Designing a nanobody against a SnoaL-like domain protein from Arcobacter

A phenylalanine on one of the target's helices marked the site, with leucine and isoleucine side chains nearby and an aspartate-rich stretch to one side. The target was a SnoaL-like domain-containing protein from Arcobacter, and the binder was a nanobody. Nothing was measured: all structures were computed, and every effect on binding reflects how a prediction rated the interface.

Target sequence: MNFKQHAQNYALFFENLNRDLDINDYRIIFSEDIYFEDPFQKINDLSSLIKIFNHMYETLEEPSFNVTEIITKENISYLRWIFKYKTSKISKEYELFMGVSRVEFSSKGKVVSHIDYWDSGVNIYEKVPVLKYIIKYIKNKLKA

Starting nanobody: EVQLVESGGGLVQAGGSLRLSCVASGIKVELSLLAWYRQPPGNERDWVATIYGEYLEYADSVKGRFTVSRDNAKNTLYLQMNSLEPEDTATYYCWDSFTRIWGQGTLVTVSS

Predicted complex (target, then binder):
Amino acid sequence: MNFKQHAQNYALFFENLNRDLDINDYRIIFSEDIYFEDPFQKINDLSSLIKIFNHMYETLEEPSFNVTEIITKENISYLRWIFKYKTSKISKEYELFMGVSRVEFSSKGKVVSHIDYWDSGVNIYEKVPVLKYIIKYIKNKLKA
Amino acid sequence: EVQLVESGGGLVQAGGSLRLSCVASGIKVELSLLAWYRQPPGNERDWVATIYGEYLEYADSVKGRFTVSRDNAKNTLYLQMNSLEPEDTATYYCWDSFTRIWGQGTLVTVSS
């Protein structure tokens, strides 16, 4: 199986994440010493990664990813995705934001590195009333 | 609707072999995160093996004795069990982790 196929398999796995996946489901795709990074944390073991995904399901309603583009060169892939979740259990409205993941595969096709790039300021911090004004002030100072 | 139907269970003597089948509908086995589990009498379900694409993982207790395979044309998952031991006696279940659907199970009894 080539790295493009590994990336396609990973994208499908990522789109089908759910709360009932266990360690054996994750071990099929990830190395035990997986490096994972997002705007909030850096971790280097599979158990910590599983906690991150479980926390997502505990704090968000119906979270899901949709991978819209995959670019692969050798063992590195960039996955562009849309993330959505409901604003409450009773809401029919979804929040949406986009991100990119840089994913590195081992020679055996396991994911050994996954780094998320997405705007936590706009998508998380600006939805907190007080932080909203602080973030906007900083953004206005940095704009040309 | 997703369905998983196991078959091939039965009574076998220790040291014998048996092949289980799991016929799927509503999913494509080549695109699914599929697993075999087993539930020994009076015990909880234990993980046996997982297959995803060409990736395979086995529980230590069955490595070298059990082999998972797929027939994509028949949309069927297999579990080949060799060198069976009385401890392998259980109801064996097929599980699709993406859709969270269990099969009905097939009983394997290994006599000493």

Residues are numbered sequentially along each chain, without an antibody numbering scheme. In the starting model, the nanobody's CDR1 lay against target Leu12 and Phe13, CDR2 covered target Ile28 and Ile29, and CDR3 reached toward target Asn18, Asp20 and Asp25. Each variant carried one nanobody replacement and was compared with the running best.

1. Glu57Asp, in CDR2, was predicted to be very harmful. The glutamate had rested on target Ile28 and formed a salt bridge with target Lys110, whereas the variant could not be placed on the target with confidence. Aspartate keeps the charge but is a methylene shorter, so reach may have mattered. The starting design remained the running best.

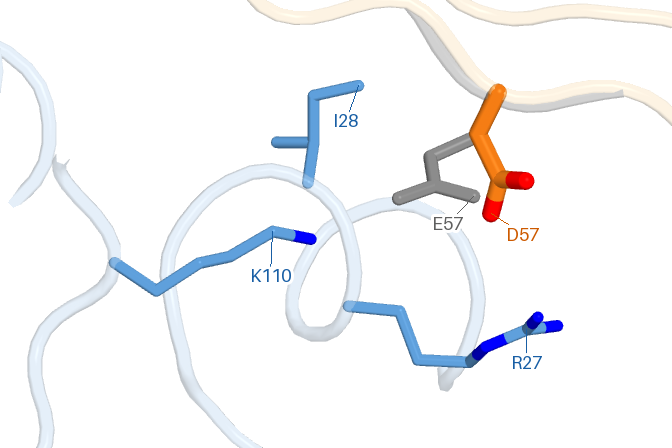
Glu57Asp laid onto the earlier design's pose near target Arg27, Ile28 and Lys110, with the old side chain gray, the new one orange and target residues blue. Each close-up shows one of several predicted models, with close polar atoms joined by dashes; the discussion ignores those that don't recur across predictions.

2. Leu56Tyr, also in CDR2, improved the modelled interface and was carried forward. Leucine and tyrosine both merely grazed target Ile28, so the contacts did not account for the gain.

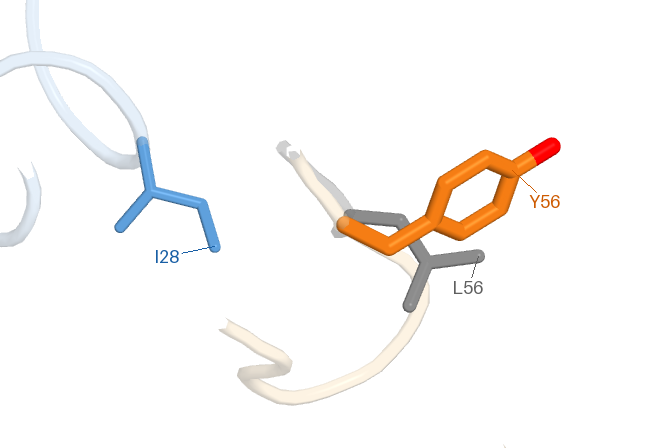
Leu56Tyr beside target Ile28.

3. Tyr52Phe was predicted to be beneficial and joined the running best. The CDR2 tyrosine had packed against target Asn9, Phe13, Ile28 and Ile29 and hydrogen-bonded to the backbone of Asn9. Phenylalanine gave up that bond, kept the packing and added target Leu12. A buried hydroxyl must repay the cost of leaving water, and this largely nonpolar patch probably suited a plain ring better.

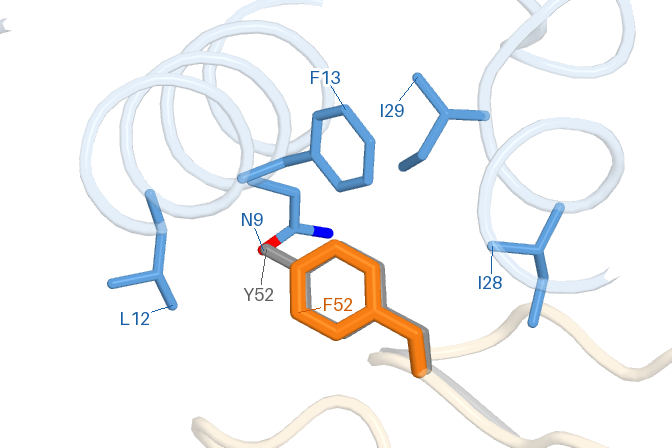
Tyr52Phe among target Asn9, Leu12, Phe13, Ile28 and Ile29.

4. With Ser97Lys in CDR3, the modelled interface improved, and the variant became the running best. Serine had hydrogen-bonded to target Asp25. Lysine retained a main-chain bond to target Asn18, formed salt bridges with target Asp22 and Asp25, packed along Leu21 and Asp25, and hydrogen-bonded to the backbone of Asp20. Nanobody Trp95 also settled against that last aspartate. A long, positively charged side chain appeared well matched to this acidic stretch.

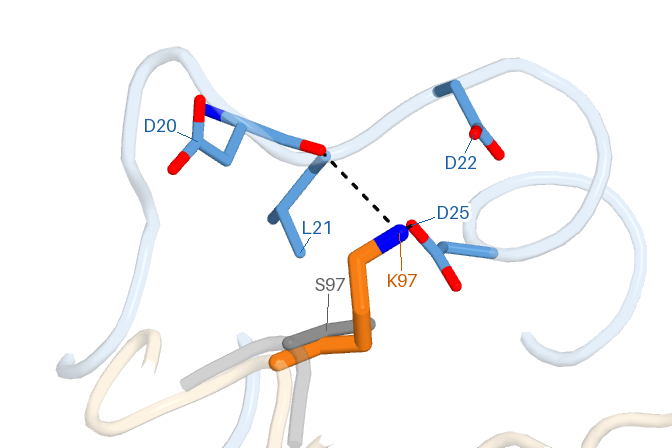
Ser97Lys with target Asp20, Leu21, Asp22 and Asp25.

5. Arg100Leu, further along CDR3, was predicted to be deleterious and was discarded. Leucine still lay against target Asn18 and Asp20 but could not reproduce the arginine's salt bridge with Asp20. Because the packing survived, the lost charge pairing was the likely cause.

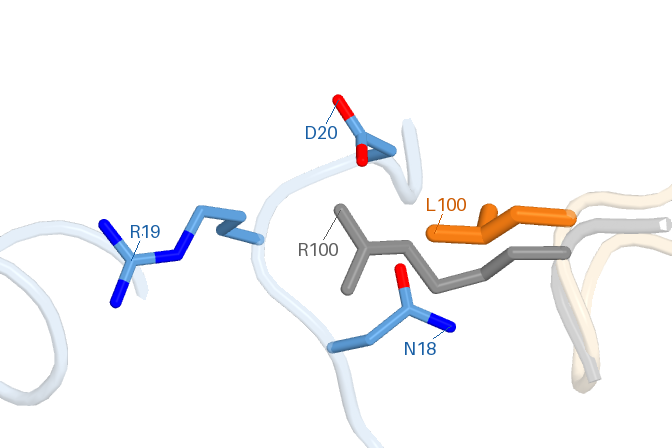
Arg100Leu near target Asn18, Arg19 and Asp20.

6. Leu31Phe, in CDR1, was predicted to be neutral, and the running best kept leucine. The leucine had packed against target Leu12, which the larger ring only brushed. The extra bulk brought no new contact.

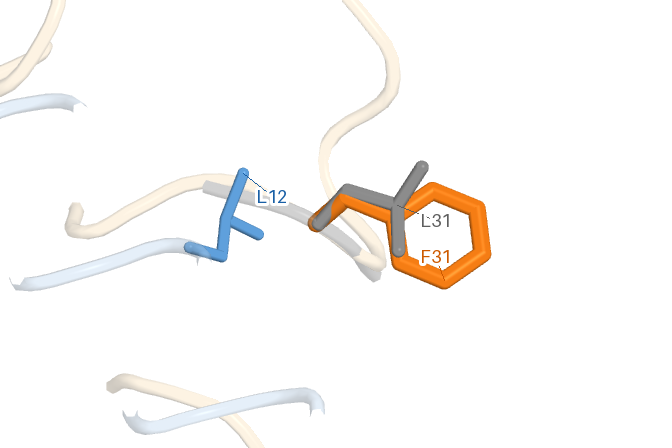
Leu31Phe beside target Leu12.

7. Leu33His made the modelled interface deteriorate sharply and was rejected. The CDR1 leucine had sat against target Phe13 and Asp25; with histidine, no reliable binding arrangement emerged. A rigid, polar ring may have fitted poorly where an aliphatic chain had met the target's phenylalanine.

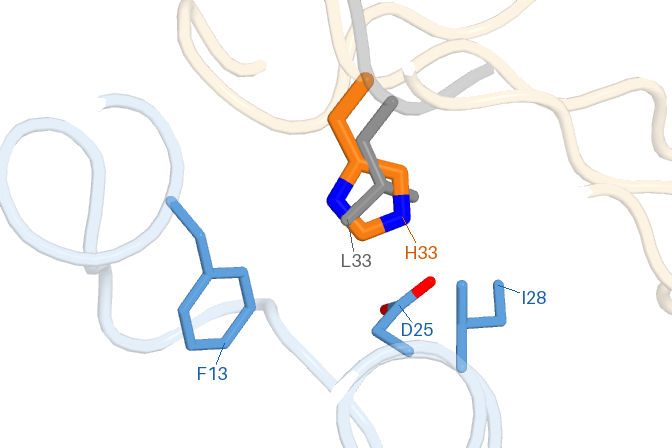
Leu33His near target Phe13, Asp25 and Ile28.

8. Gly53His, in CDR2, was predicted to be harmless but no help, so it was not kept. Glycine had scarcely reached target Asn9, whereas histidine packed against it and formed a hydrogen bond. Nanobody Tyr55 also gained a bond to that asparagine and contact with target Ile29, while nanobody Phe98 lost contact with target Leu12. These gains and the loss may have offset each other.

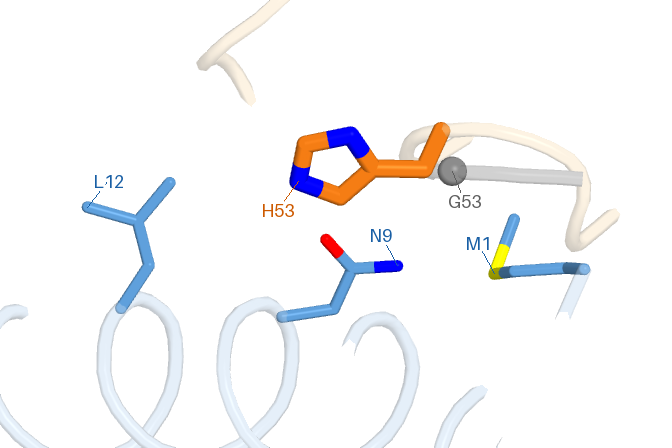
Gly53His with target Met1, Asn9 and Leu12.

9. Tyr55Gly was predicted to be helpful and was adopted into the running best. The CDR2 tyrosine had packed against target His6 and Lys108, hydrogen-bonding to the histidine and to the lysine's backbone. Glycine only skimmed target Ile28, and nanobody Phe52 lost its packing on that residue. The contacts therefore did not explain the improvement. Glycine can adopt backbone angles unfavorable to other residues, and it may have eased the CDR2 turn.

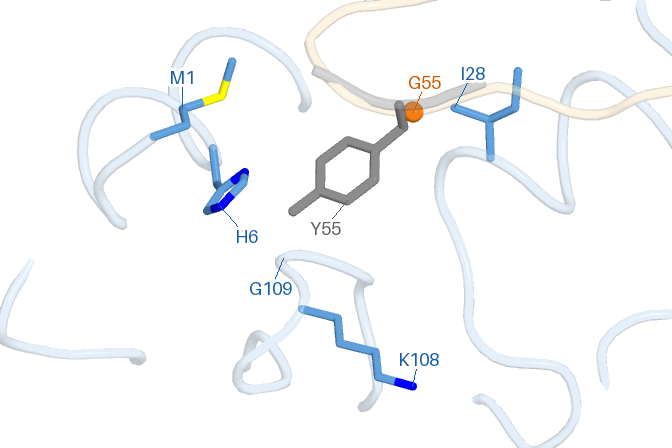
Tyr55Gly near target Met1, His6, Ile28, Lys108 and Gly109.

10. Leu33Met left the modelled interface about as good as before and was not carried forward. Methionine preserved the leucine's contacts with target Phe13 and Asp25 and extended to Ile29, although framework Tyr37 of the nanobody lost its hydrogen bond to target Asp22. Taken with the histidine variant, this suggested a preference for a nonpolar, unringed side chain here.

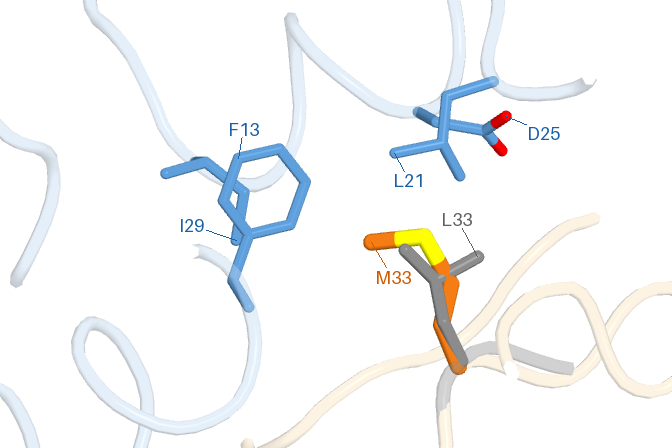
Leu33Met among target Phe13, Leu21, Asp25 and Ile29.

11. Trp95Lys, in CDR3, was predicted to be neutral, so tryptophan stayed. Packing against target Asp20 gave way to a salt bridge with it, and nanobody Phe98 gained a main-chain bond to target Asn18. However, the nanobody lost the bond from Tyr37 to target Asp22, the bond from Lys97 to the target Asp20 backbone, and the contact of Phe98 with target Leu12. The added charge pair seemed to be paid for by its neighbors.

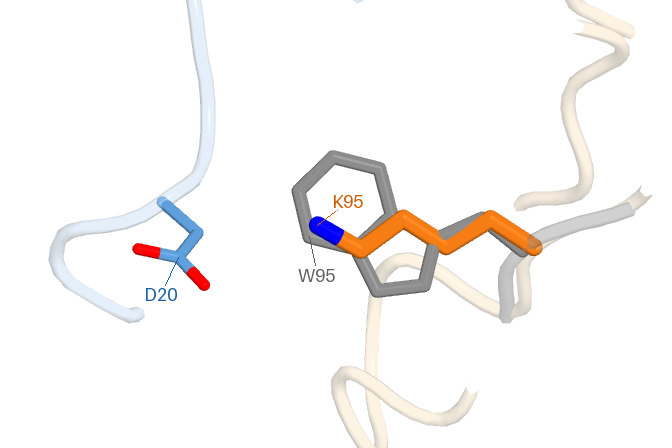
Trp95Lys beside target Asp20.

12. Ile51Val made no appreciable difference to the modelled interface and was set aside. Both side chains at this CDR2 position had only marginal contact with target Ile28, so trimming a carbon presumably cost little.

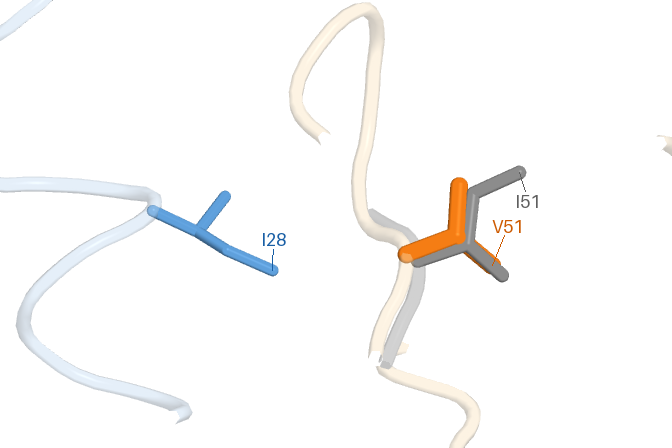
Ile51Val near target Ile28.

13. Tyr56Phe was predicted to be neutral, and the running best retained tyrosine. Either ring just grazed target Ile28. The earlier gain over leucine thus seemed to come from the aromatic ring rather than the hydroxyl, perhaps through an effect on the nanobody's own structure.

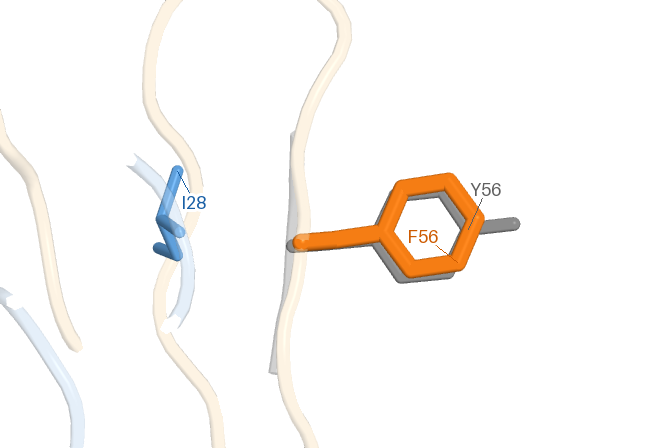
Tyr56Phe beside target Ile28.

14. Leu31Phe, now made in a design carrying Gly55, was again predicted to be neutral and was not kept. This time phenylalanine packed against target Leu12 as leucine did. Either hydrophobic side chain appeared adequate.

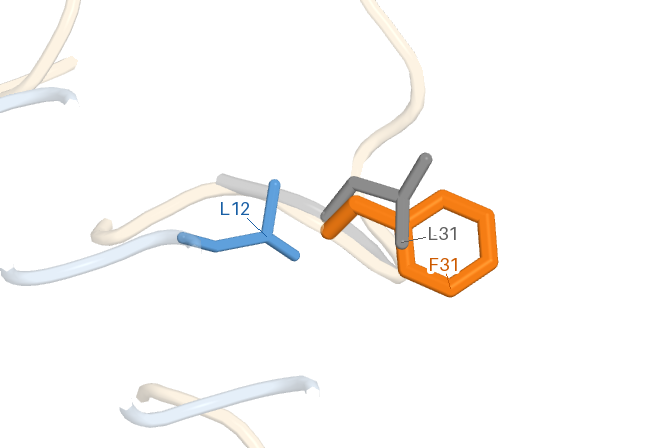
Leu31Phe with target Leu12.

15. With Gly53Leu, the modelled interface deteriorated, and the running best stood. Leucine packed against target Asn9, which glycine had hardly met. Nanobody Phe52 exchanged contact with that asparagine for target Ile28, nanobody Glu57 lost its salt bridge to target Lys110, and nanobody Phe98 left target Leu12. Histidine had been tolerated here, though alongside Tyr55, so size alone was an unlikely explanation. A branched side chain unable to hydrogen-bond to the asparagine may have shifted the loop.

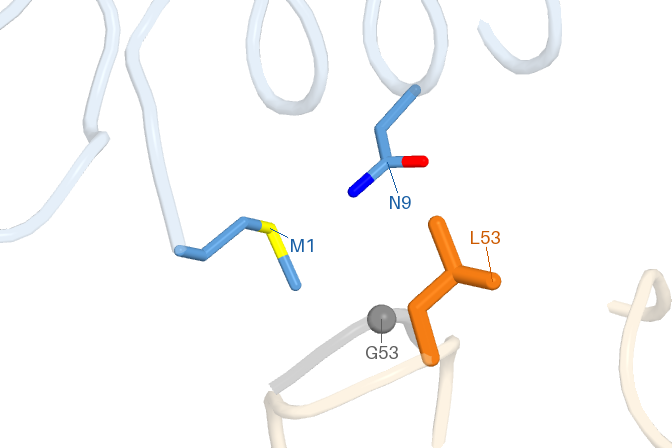
Gly53Leu near target Met1 and Asn9.

The best design overall was the variant from step 9, combining Tyr52Phe, Tyr55Gly, Leu56Tyr and Ser97Lys. Its interface was modelled with confidence and was predicted to be far better than the starting one.

Final nanobody: EVQLVESGGGLVQAGGSLRLSCVASGIKVELSLLAWYRQPPGNERDWVATIFGEGYEYADSVKGRFTVSRDNAKNTLYLQMNSLEPEDTATYYCWDKFTRIWGQGTLVTVSS

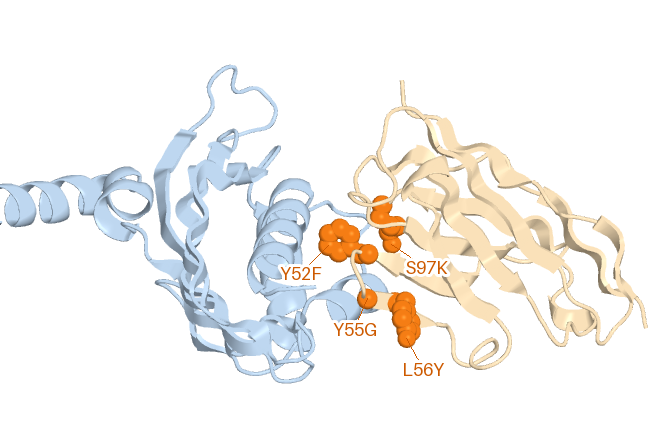
The whole final complex, with the target pale blue, the nanobody pale orange and the side chains that differ from the start as orange spheres.

Against this target, the predictions favored nonpolar packing around target Phe13, flanked by complementary charges. On the nanobody, that meant phenylalanine at 52, leucine or methionine at 33, and leucine or phenylalanine at 31, supported by Phe98, which was never varied. The target's Asp20, Asp22 and Asp25 were best met by long positive side chains, Lys97 and Arg100, and its Lys110 by the full reach of Glu57. Glycine at 55 and an aromatic ring at 56 were also favored, despite little direct contact.

The replacements to avoid, by these predictions, were above all aspartate at 57 and histidine at 33, followed by leucine at 53 or 100. New contacts at positions 53 and 95 brought no predicted gain, and in each case existing contacts were lost nearby.